The target was the FDX-ACB domain of mitochondrial phenylalanine–tRNA ligase from Dictyostelium discoideum: SKYPSCFKDVSFWLEDEENFHENKFYEFVRESCGDLVERVDLVDNFTNKKLNKTSHCYRIYYRSMDRNLTNEEIDILQFNLREKLENHLSVKLR

The starting design was a 94-residue minibinder: MLTREEKERLDREDRADAPEYLEKIEFWAPEREESLAIVEQAERDAAAAEAAGGPGLSIYQRIGLANQRGILTDHMADYVEAYRDAMENLRRRR

Predicted complex (target, then binder):
């Protein structure tokens, strides 16, 4: 069956806001997935004033049609990327 | 106890932020609805396949669907809560 559309979201709280920059996430995705990713967009930047924390949400568009990636292959790529993310950047997955 | 200057600053921030929170709610609401429909269809398809003796969703597919459902739900809830807090704070500081 067909799951999901051509993108997957990643959302996390920033633990080191002073040193975090969105280019660090874009570079991390390039290192993890190479040319299997078509585009990454920052789709949300939210600050919780009560907790004094900021989260980012990124949308990763995979090249499923061009490279014959299956939905399961995309899910595995996304899982592995999430598994490495907290150790590579100072963030906490949501 | 807040000083007058602190109350005025917080009021300016809340008045500036509230319409932005509503704009974000308007962005996330259709995203959430569409993605939940996709998740629910995937779950129905998997159940049908299992009933027919085939494999259901892989662990990676299940994690991916749960993560996307959670992200969309969290972002909507973030802005609904932030809007409510801003409006209540404006009322309370009067």
């Amino acid at each position: 069956s067909k799951y999901p559309s051509c993108f997957k979201d990643v959302s996390f709280w920033l633990e080191d806001e002073e040193n975090f920059h969105e280019n660090k996430f874009y570079e991390f995705v390039r290192e993890s997935c190479g040319d299997l990713v078509e585009r990454v967009d920052l789709v949300d930047n939210f600050t919780n004033k009560k907790l004094n924390k900021t989260s980012h949400c990124y949308r990763i568009y995979y090249r499923s049609m061009d490279r014959n990636l299956t939905n399961e292959e995309i899910d595995i790529l996304q899982f592995n990327l999430r598994e490495k993310l907290e150790n590579h950047l100072s963030v906490k997955l949501r | 106890m807040l000083t007058r200057e602190e109350k005025e600053r917080l009021d300016r921030e809340d008045r500036a932020d509230a319409p932005e929170y509503l704009e974000k709610i308007e962005f996330w609401a259709p995203e959430r609805e569409e993605s939940l429909a996709i998740v629910e269809q995937a779950e129905r398809d998997a159940a049908a396949a299992e009933a027919a003796g085939g494999p259901g969703l892989s662990i990676y597919q299940r994690i991916g669907l749960a993560n996307q459902r959670g992200i969309l739900t969290d972002h909507m809830a973030d802005y609904v809560e932030a809007y409510r807090d801003a409006m209540e704070n404006l009322r309370r500081r009067r």

The site spanned target strands carrying Asp9, Ser11, Asp44, Phe46 and Arg59, a helical patch around Phe79, and the positively charged loop residues Lys49, Lys50 and Arg94. The binder met it with two helices, the second making most of the contacts. Each design below changed binder residues in the running best, initially the starting design. All structures and outcomes were computed predictions, untested by experiment.

## Design 1: position 82

Changing Ala82 to Lys was predicted to make the binder bind more weakly. Both side chains rested against target Phe46 from the second helix, but binder Asp85 lost its salt bridge to target Lys50. A positive charge may have been unwelcome near that lysine-bearing loop.

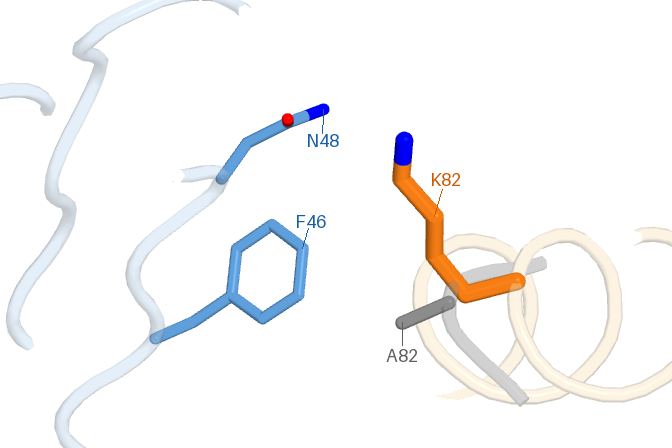
Ala82 to Lys beside target Phe46 and Asn48, with the old side chain gray, the new one orange and target residues blue. In every panel, a dashed line is a polar contact in that particular model; the description keeps to bonds found in a majority of the models.

## Design 2: positions 21 and 45

With Tyr21 to Met and Asp45 to Pro, the design was predicted to bind more weakly. Tyr21 had grazed target Lys49, whereas Met21 lay against target Phe46. Binder position 45 made no lasting contact either way, but proline may have strained the first helix.

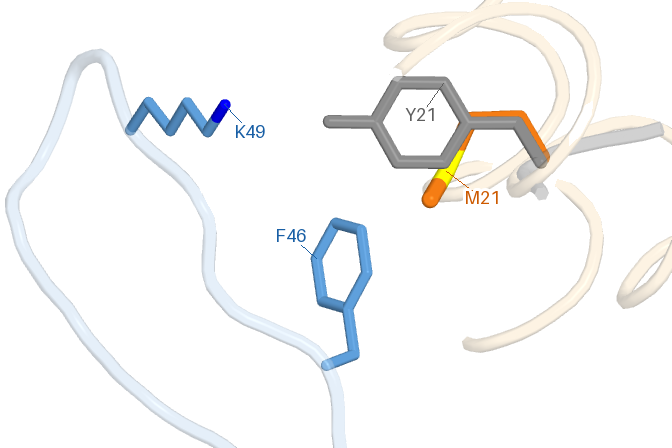
Tyr21 to Met, with target Phe46 and Lys49.

## Design 3: position 17

Asp17 to Leu, in the first helix, gave a design predicted to bind more tightly, which became the running best. A salt bridge to target Lys49 gave way to packing against it. Binder Glu13 now paired with that lysine, and binder Gln61 met target Asp75. Leucine plausibly suited the lysine's hydrocarbon stem while leaving its charged tip to a neighbor.

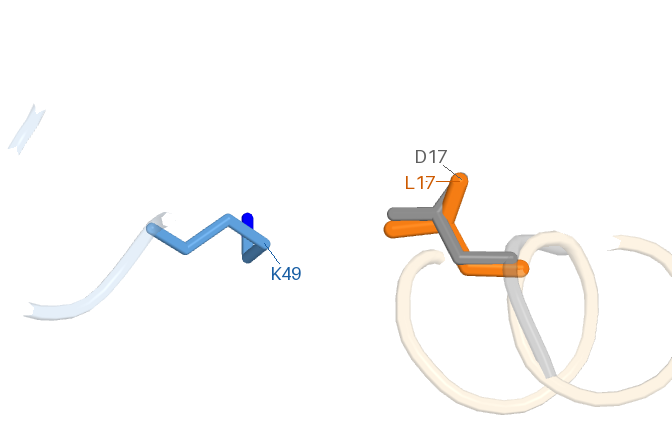
Asp17 to Leu, with target Lys49.

## Design 4: positions 24 and 74

Lys24 to Tyr came with Asp74 to Gln, and predicted binding was far weaker. Lys24 had formed a salt bridge with target Asp44, while Asp74 only brushed target Arg94. Losing that bridge may have mattered, but the variant could not be placed reliably, and neither change was isolated.

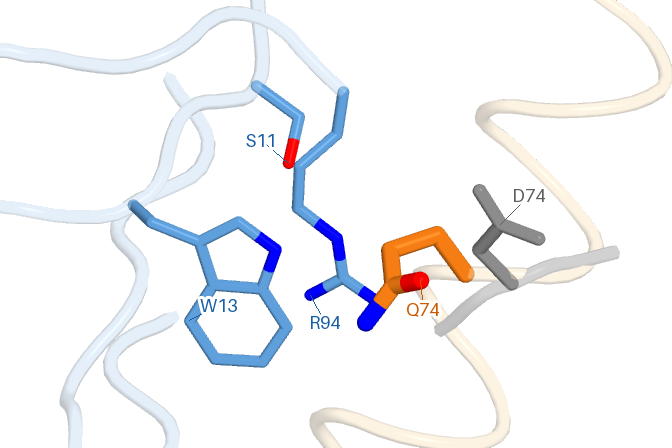
Asp74 to Gln, laid onto the earlier pose beside target Ser11, Trp13 and Arg94.

## Design 5: positions 61 and 75

The design combining Gln61 to Glu and His75 to Ile was predicted to bind more tightly, and both second-helix changes were carried forward. Ile75 gave up histidine's hydrogen bonds to target Ser11 and Asp44 but still nestled against target Asp44 and Cys57, suggesting that a nonpolar fit sufficed there.

Position 61 shifted from target Asp75 to target Glu72, which also gained a hydrogen bond from binder Ser58. Binder Asn67 drew back from target Arg82. Neither change could be credited alone.

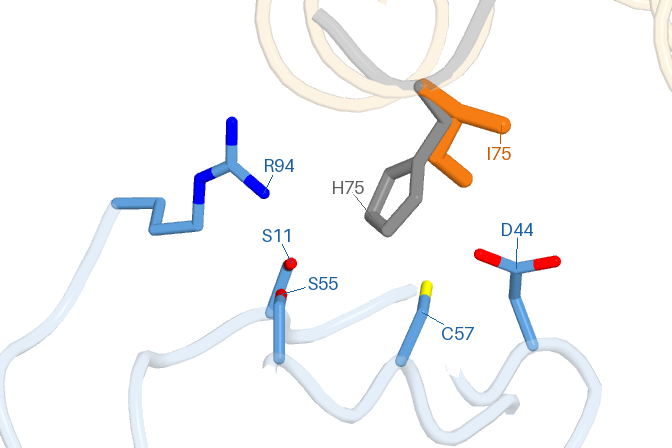
His75 to Ile among target Ser11, Asp44, Ser55, Cys57 and Arg94.

## Design 6: positions 31 and 67

After Glu31 to Met and Asn67 to Thr, the binder was predicted to bind far more weakly. No dependable bound structure emerged. Methionine could not replace Glu31's salt bridge to target Arg59. Asn67 had only skimmed target Arg82, but threonine, branched near the backbone, may have suited its helix poorly.

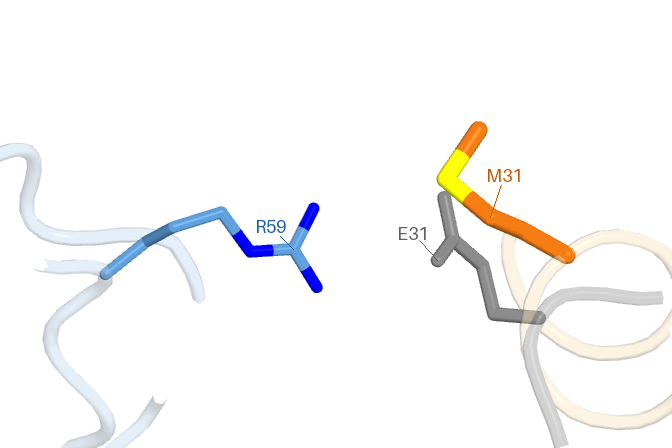
Glu31 to Met, laid onto the earlier pose beside target Arg59.

## Design 7: positions 34 and 67

Pairing Glu34 to Tyr with Asn67 to Thr gave far weaker predicted binding, with the binder's placement uncertain. Glu34, in the first helix, had no regular target partner. Suspicion fell on Thr67, shared with the previous design, although it was never tried alone.

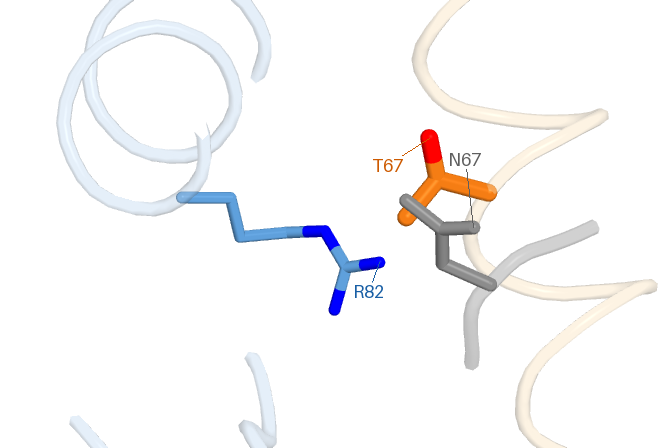
Asn67 to Thr, overlaid on the earlier pose beside target Arg82.

## Design 8: position 13

With Glu13 to Pro alone, the design was predicted to bind far more weakly. The change removed a salt-bridge partner for target Lys49, and no convincing complex resulted. Proline also lacks the backbone hydrogen used in helical bonding, so lost charge and a disturbed first helix were both plausible causes.

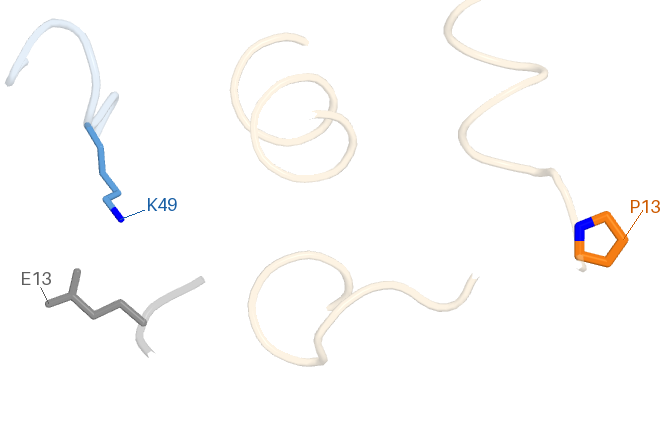
Glu13 to Pro, laid onto the earlier pose beside target Lys49.

## Design 9: positions 24 and 74

Lys24 to Arg and Asp74 to Lys produced a binder predicted to bind far more weakly. The old residues had lightly touched target Asp44 and Arg94, respectively, and the new contacts could not be established. Lys74 may have been repelled by that arginine.

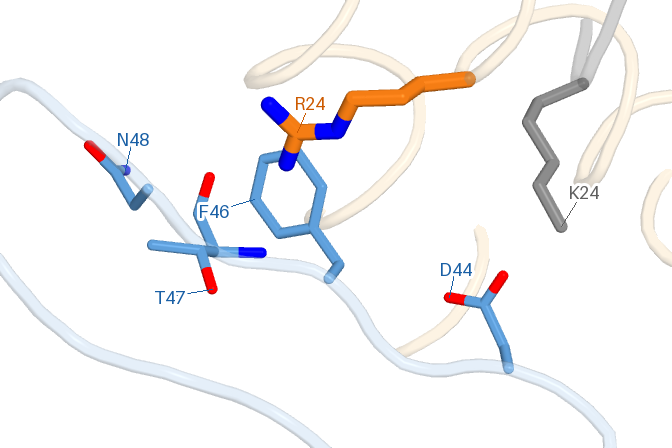
Lys24 to Arg, overlaid on the earlier pose beside target Asp44, Phe46, Thr47 and Asn48.

## Design 10: position 38

Ile38 to Asn left predicted binding about the same. Neither residue at this first-helix position engaged the target consistently, which probably explained the tolerance for a polar replacement. The change was not kept.

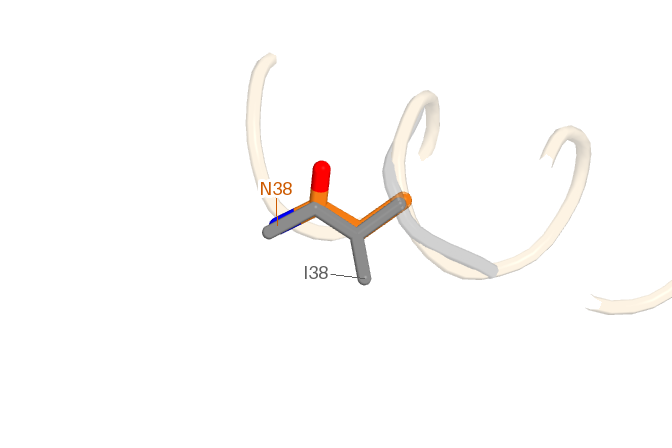
Ile38 to Asn, with no target residue close enough to draw.

## Design 11: positions 24 and 38

Carrying Lys24 to Arg and Ile38 to Asn, this design was predicted to bind about as tightly as the running best, which stayed in place. Arg24 formed a salt bridge with target Asp44 and a hydrogen bond to the backbone of target Val43, but binder Glu61 left target Glu72. Asn38 remained unengaged. Tolerance of Arg24 here pointed to Lys74 as the likelier problem in design 9.

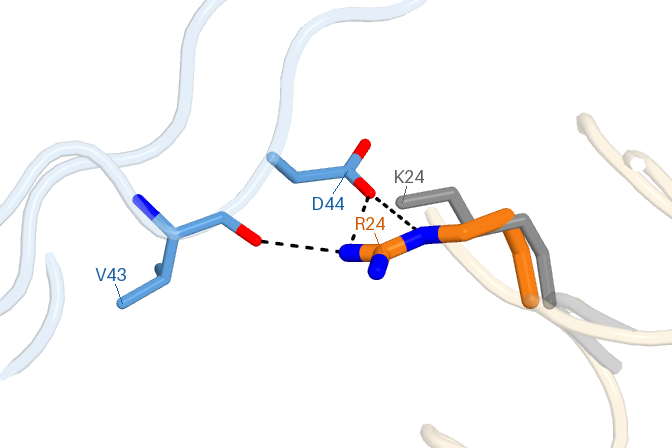
Lys24 to Arg, with target Val43 and Asp44.

## Design 12: position 90

Changing Leu90 to Ile was predicted to make binding far weaker. Leu90, late in the second helix, had no persistent target contact, and the variant had no trustworthy placement. The contacts did not explain this result.

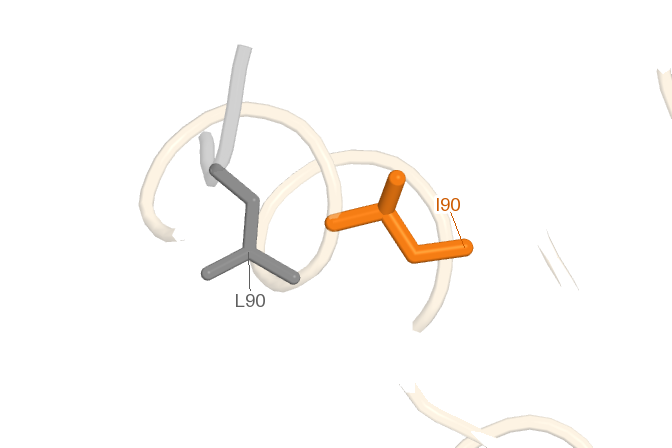
Leu90 to Ile on the earlier pose, with no target residue close enough to draw.

## Design 13: positions 74 and 78

With Asp74 to Glu and Asp78 to Leu, the binder was predicted to bind more weakly. Glu74 took over Asp78's salt bridge to target Arg94, while Leu78 kept the contact with target Phe46 and also leaned on Trp13 and Arg94. However, binder Glu13 and Asp14 lost their bridges to target Lys49, and binder Ile75 left target Asp44. Those losses may have outweighed the local gains.

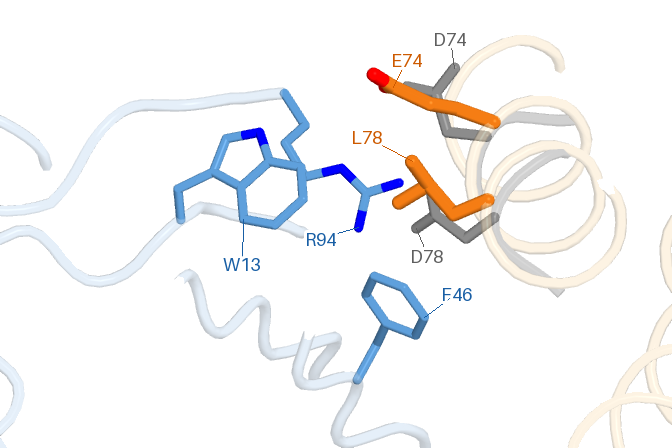
Asp78 to Leu and Asp74 to Glu, with target Trp13, Phe46 and Arg94.

## Design 14: positions 24 and 68

Lys24 to Arg together with Gln68 to Glu gave far weaker predicted binding and no reliable arrangement. Gln68, in the second helix, had hydrogen-bonded to the backbone and side chain of target Asp9. Glutamate would lack its amide donor and set acid against acid, making it a likelier cause than the previously tolerated Arg24.

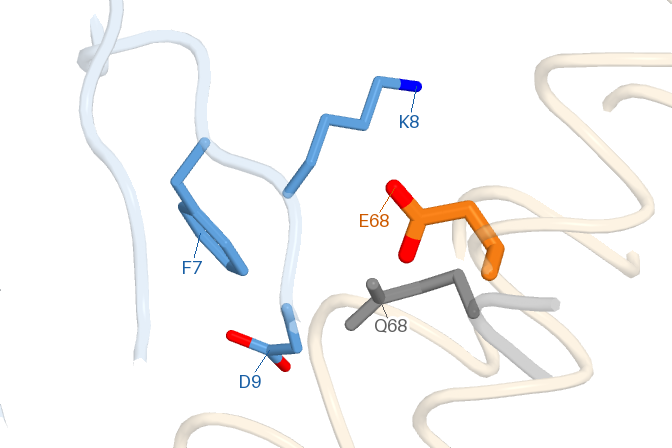
Gln68 to Glu, laid onto the earlier pose beside target Phe7, Lys8 and Asp9.

## Design 15: positions 60 and 61

Tyr60 to Glu and Glu61 to Ser yielded a design predicted to bind far more weakly. Tyr60 had covered target Asp75, Ile76 and Phe79, while Glu61 met target Glu72. The new contacts were unresolved, but a carboxylate probably replaced the ring poorly on this partly greasy, partly acidic patch.

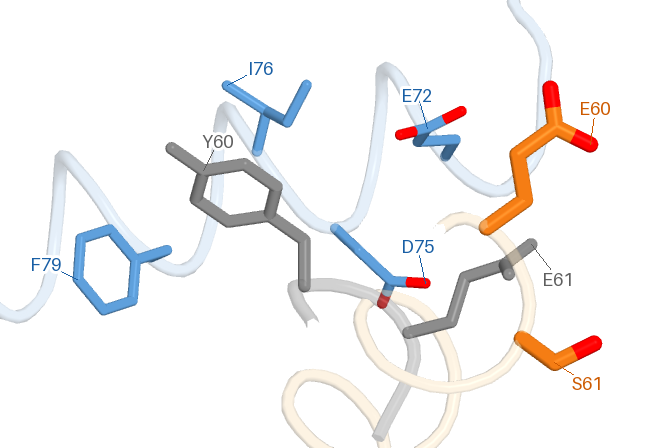
Tyr60 to Glu and Glu61 to Ser on the earlier pose, with target Glu72, Asp75, Ile76 and Phe79.

## Design 16: positions 71 and 74

Predicted binding was essentially unchanged by Ile71 to Val with Asp74 to Gln, and neither was kept. The smaller valine retained target Asp9 and Ser11 but lost Val10. Gln74 hydrogen-bonded to target Ser11 and settled against Arg94, perhaps compensating. Its tolerance here cast suspicion on Tyr24 in design 4.

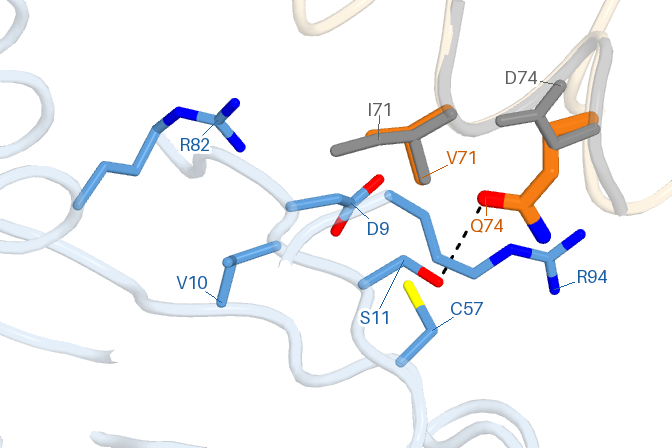
Ile71 to Val and Asp74 to Gln, with target Asp9, Val10, Ser11, Cys57, Arg82 and Arg94.

## Design 17: positions 21 and 68

The binder with Tyr21 to Trp and Gln68 to Thr was predicted to bind far more weakly. Position 21 traded a glancing contact with target Lys49 for one with Phe46. Thr68 lost glutamine's hold on target Asp9, probably being too short, and binder Ser58 lost its hydrogen bond to target Glu72.

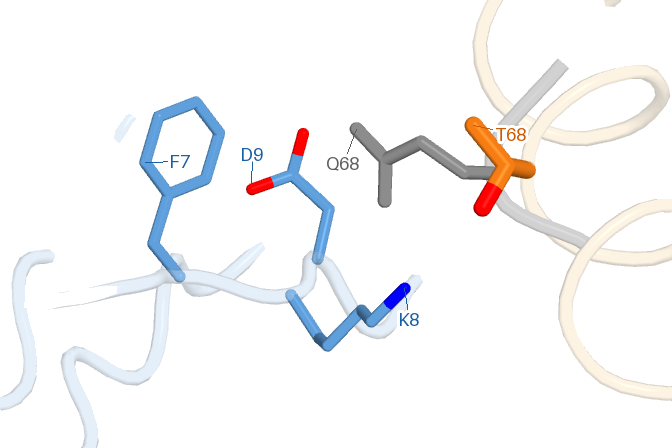
Gln68 to Thr, with target Phe7, Lys8 and Asp9.

## Design 18: position 59

Ile59 to Lys made little difference to predicted binding and was not retained. Neither side chain held onto the target from the start of the second helix. Binder Glu61 lost contact with target Glu72, as in design 11, suggesting that this contact was dispensable.

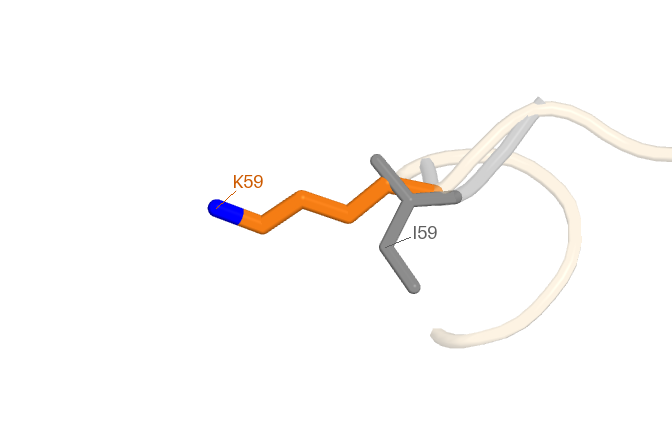
Ile59 to Lys, with no target residue close enough to draw.

## What the predictions favored

The overall best was design 5: MLTREEKERLDREDRALAPEYLEKIEFWAPEREESLAIVEQAERDAAAAEAAGGPGLSIYERIGLANQRGILTDIMADYVEAYRDAMENLRRRR

It carried Asp17 to Leu, Gln61 to Glu and His75 to Ile, and was predicted to bind far more tightly than the start, with a confidently modelled interface.

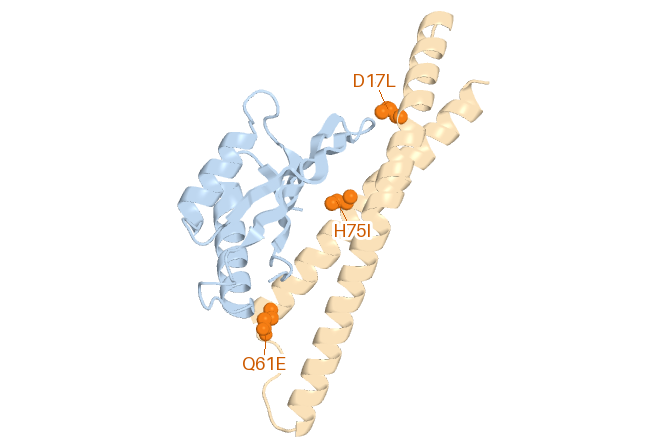
The final complex, with the target pale blue, the binder pale orange and changed side chains as orange spheres.

Along the binder's second helix, the predictions favored an aromatic ring at 60 over target Ile76 and Phe79, glutamine at 68 for target Asp9, and nonpolar side chains at 71 and 75 against the strands. Around target Phe46, they favored an acid at 78, reaching target Arg94, and a small residue at 82. Binder Trp28, Ile63, Tyr79 and Asp85 also carried the interface but were never varied.

On the first helix, they favored leucine at 17 with acids at 13 and 14 around target Lys49, a positive side chain at 24 near target Asp44, and an acid at 31 for target Arg59.

The predictions argued against helical prolines, like charges facing target Asp9 or Arg94, threonine at binder 67 or 68, lysine at 82 and, for unexplained reasons, isoleucine at 90. Preferences drawn from paired changes remained tentative.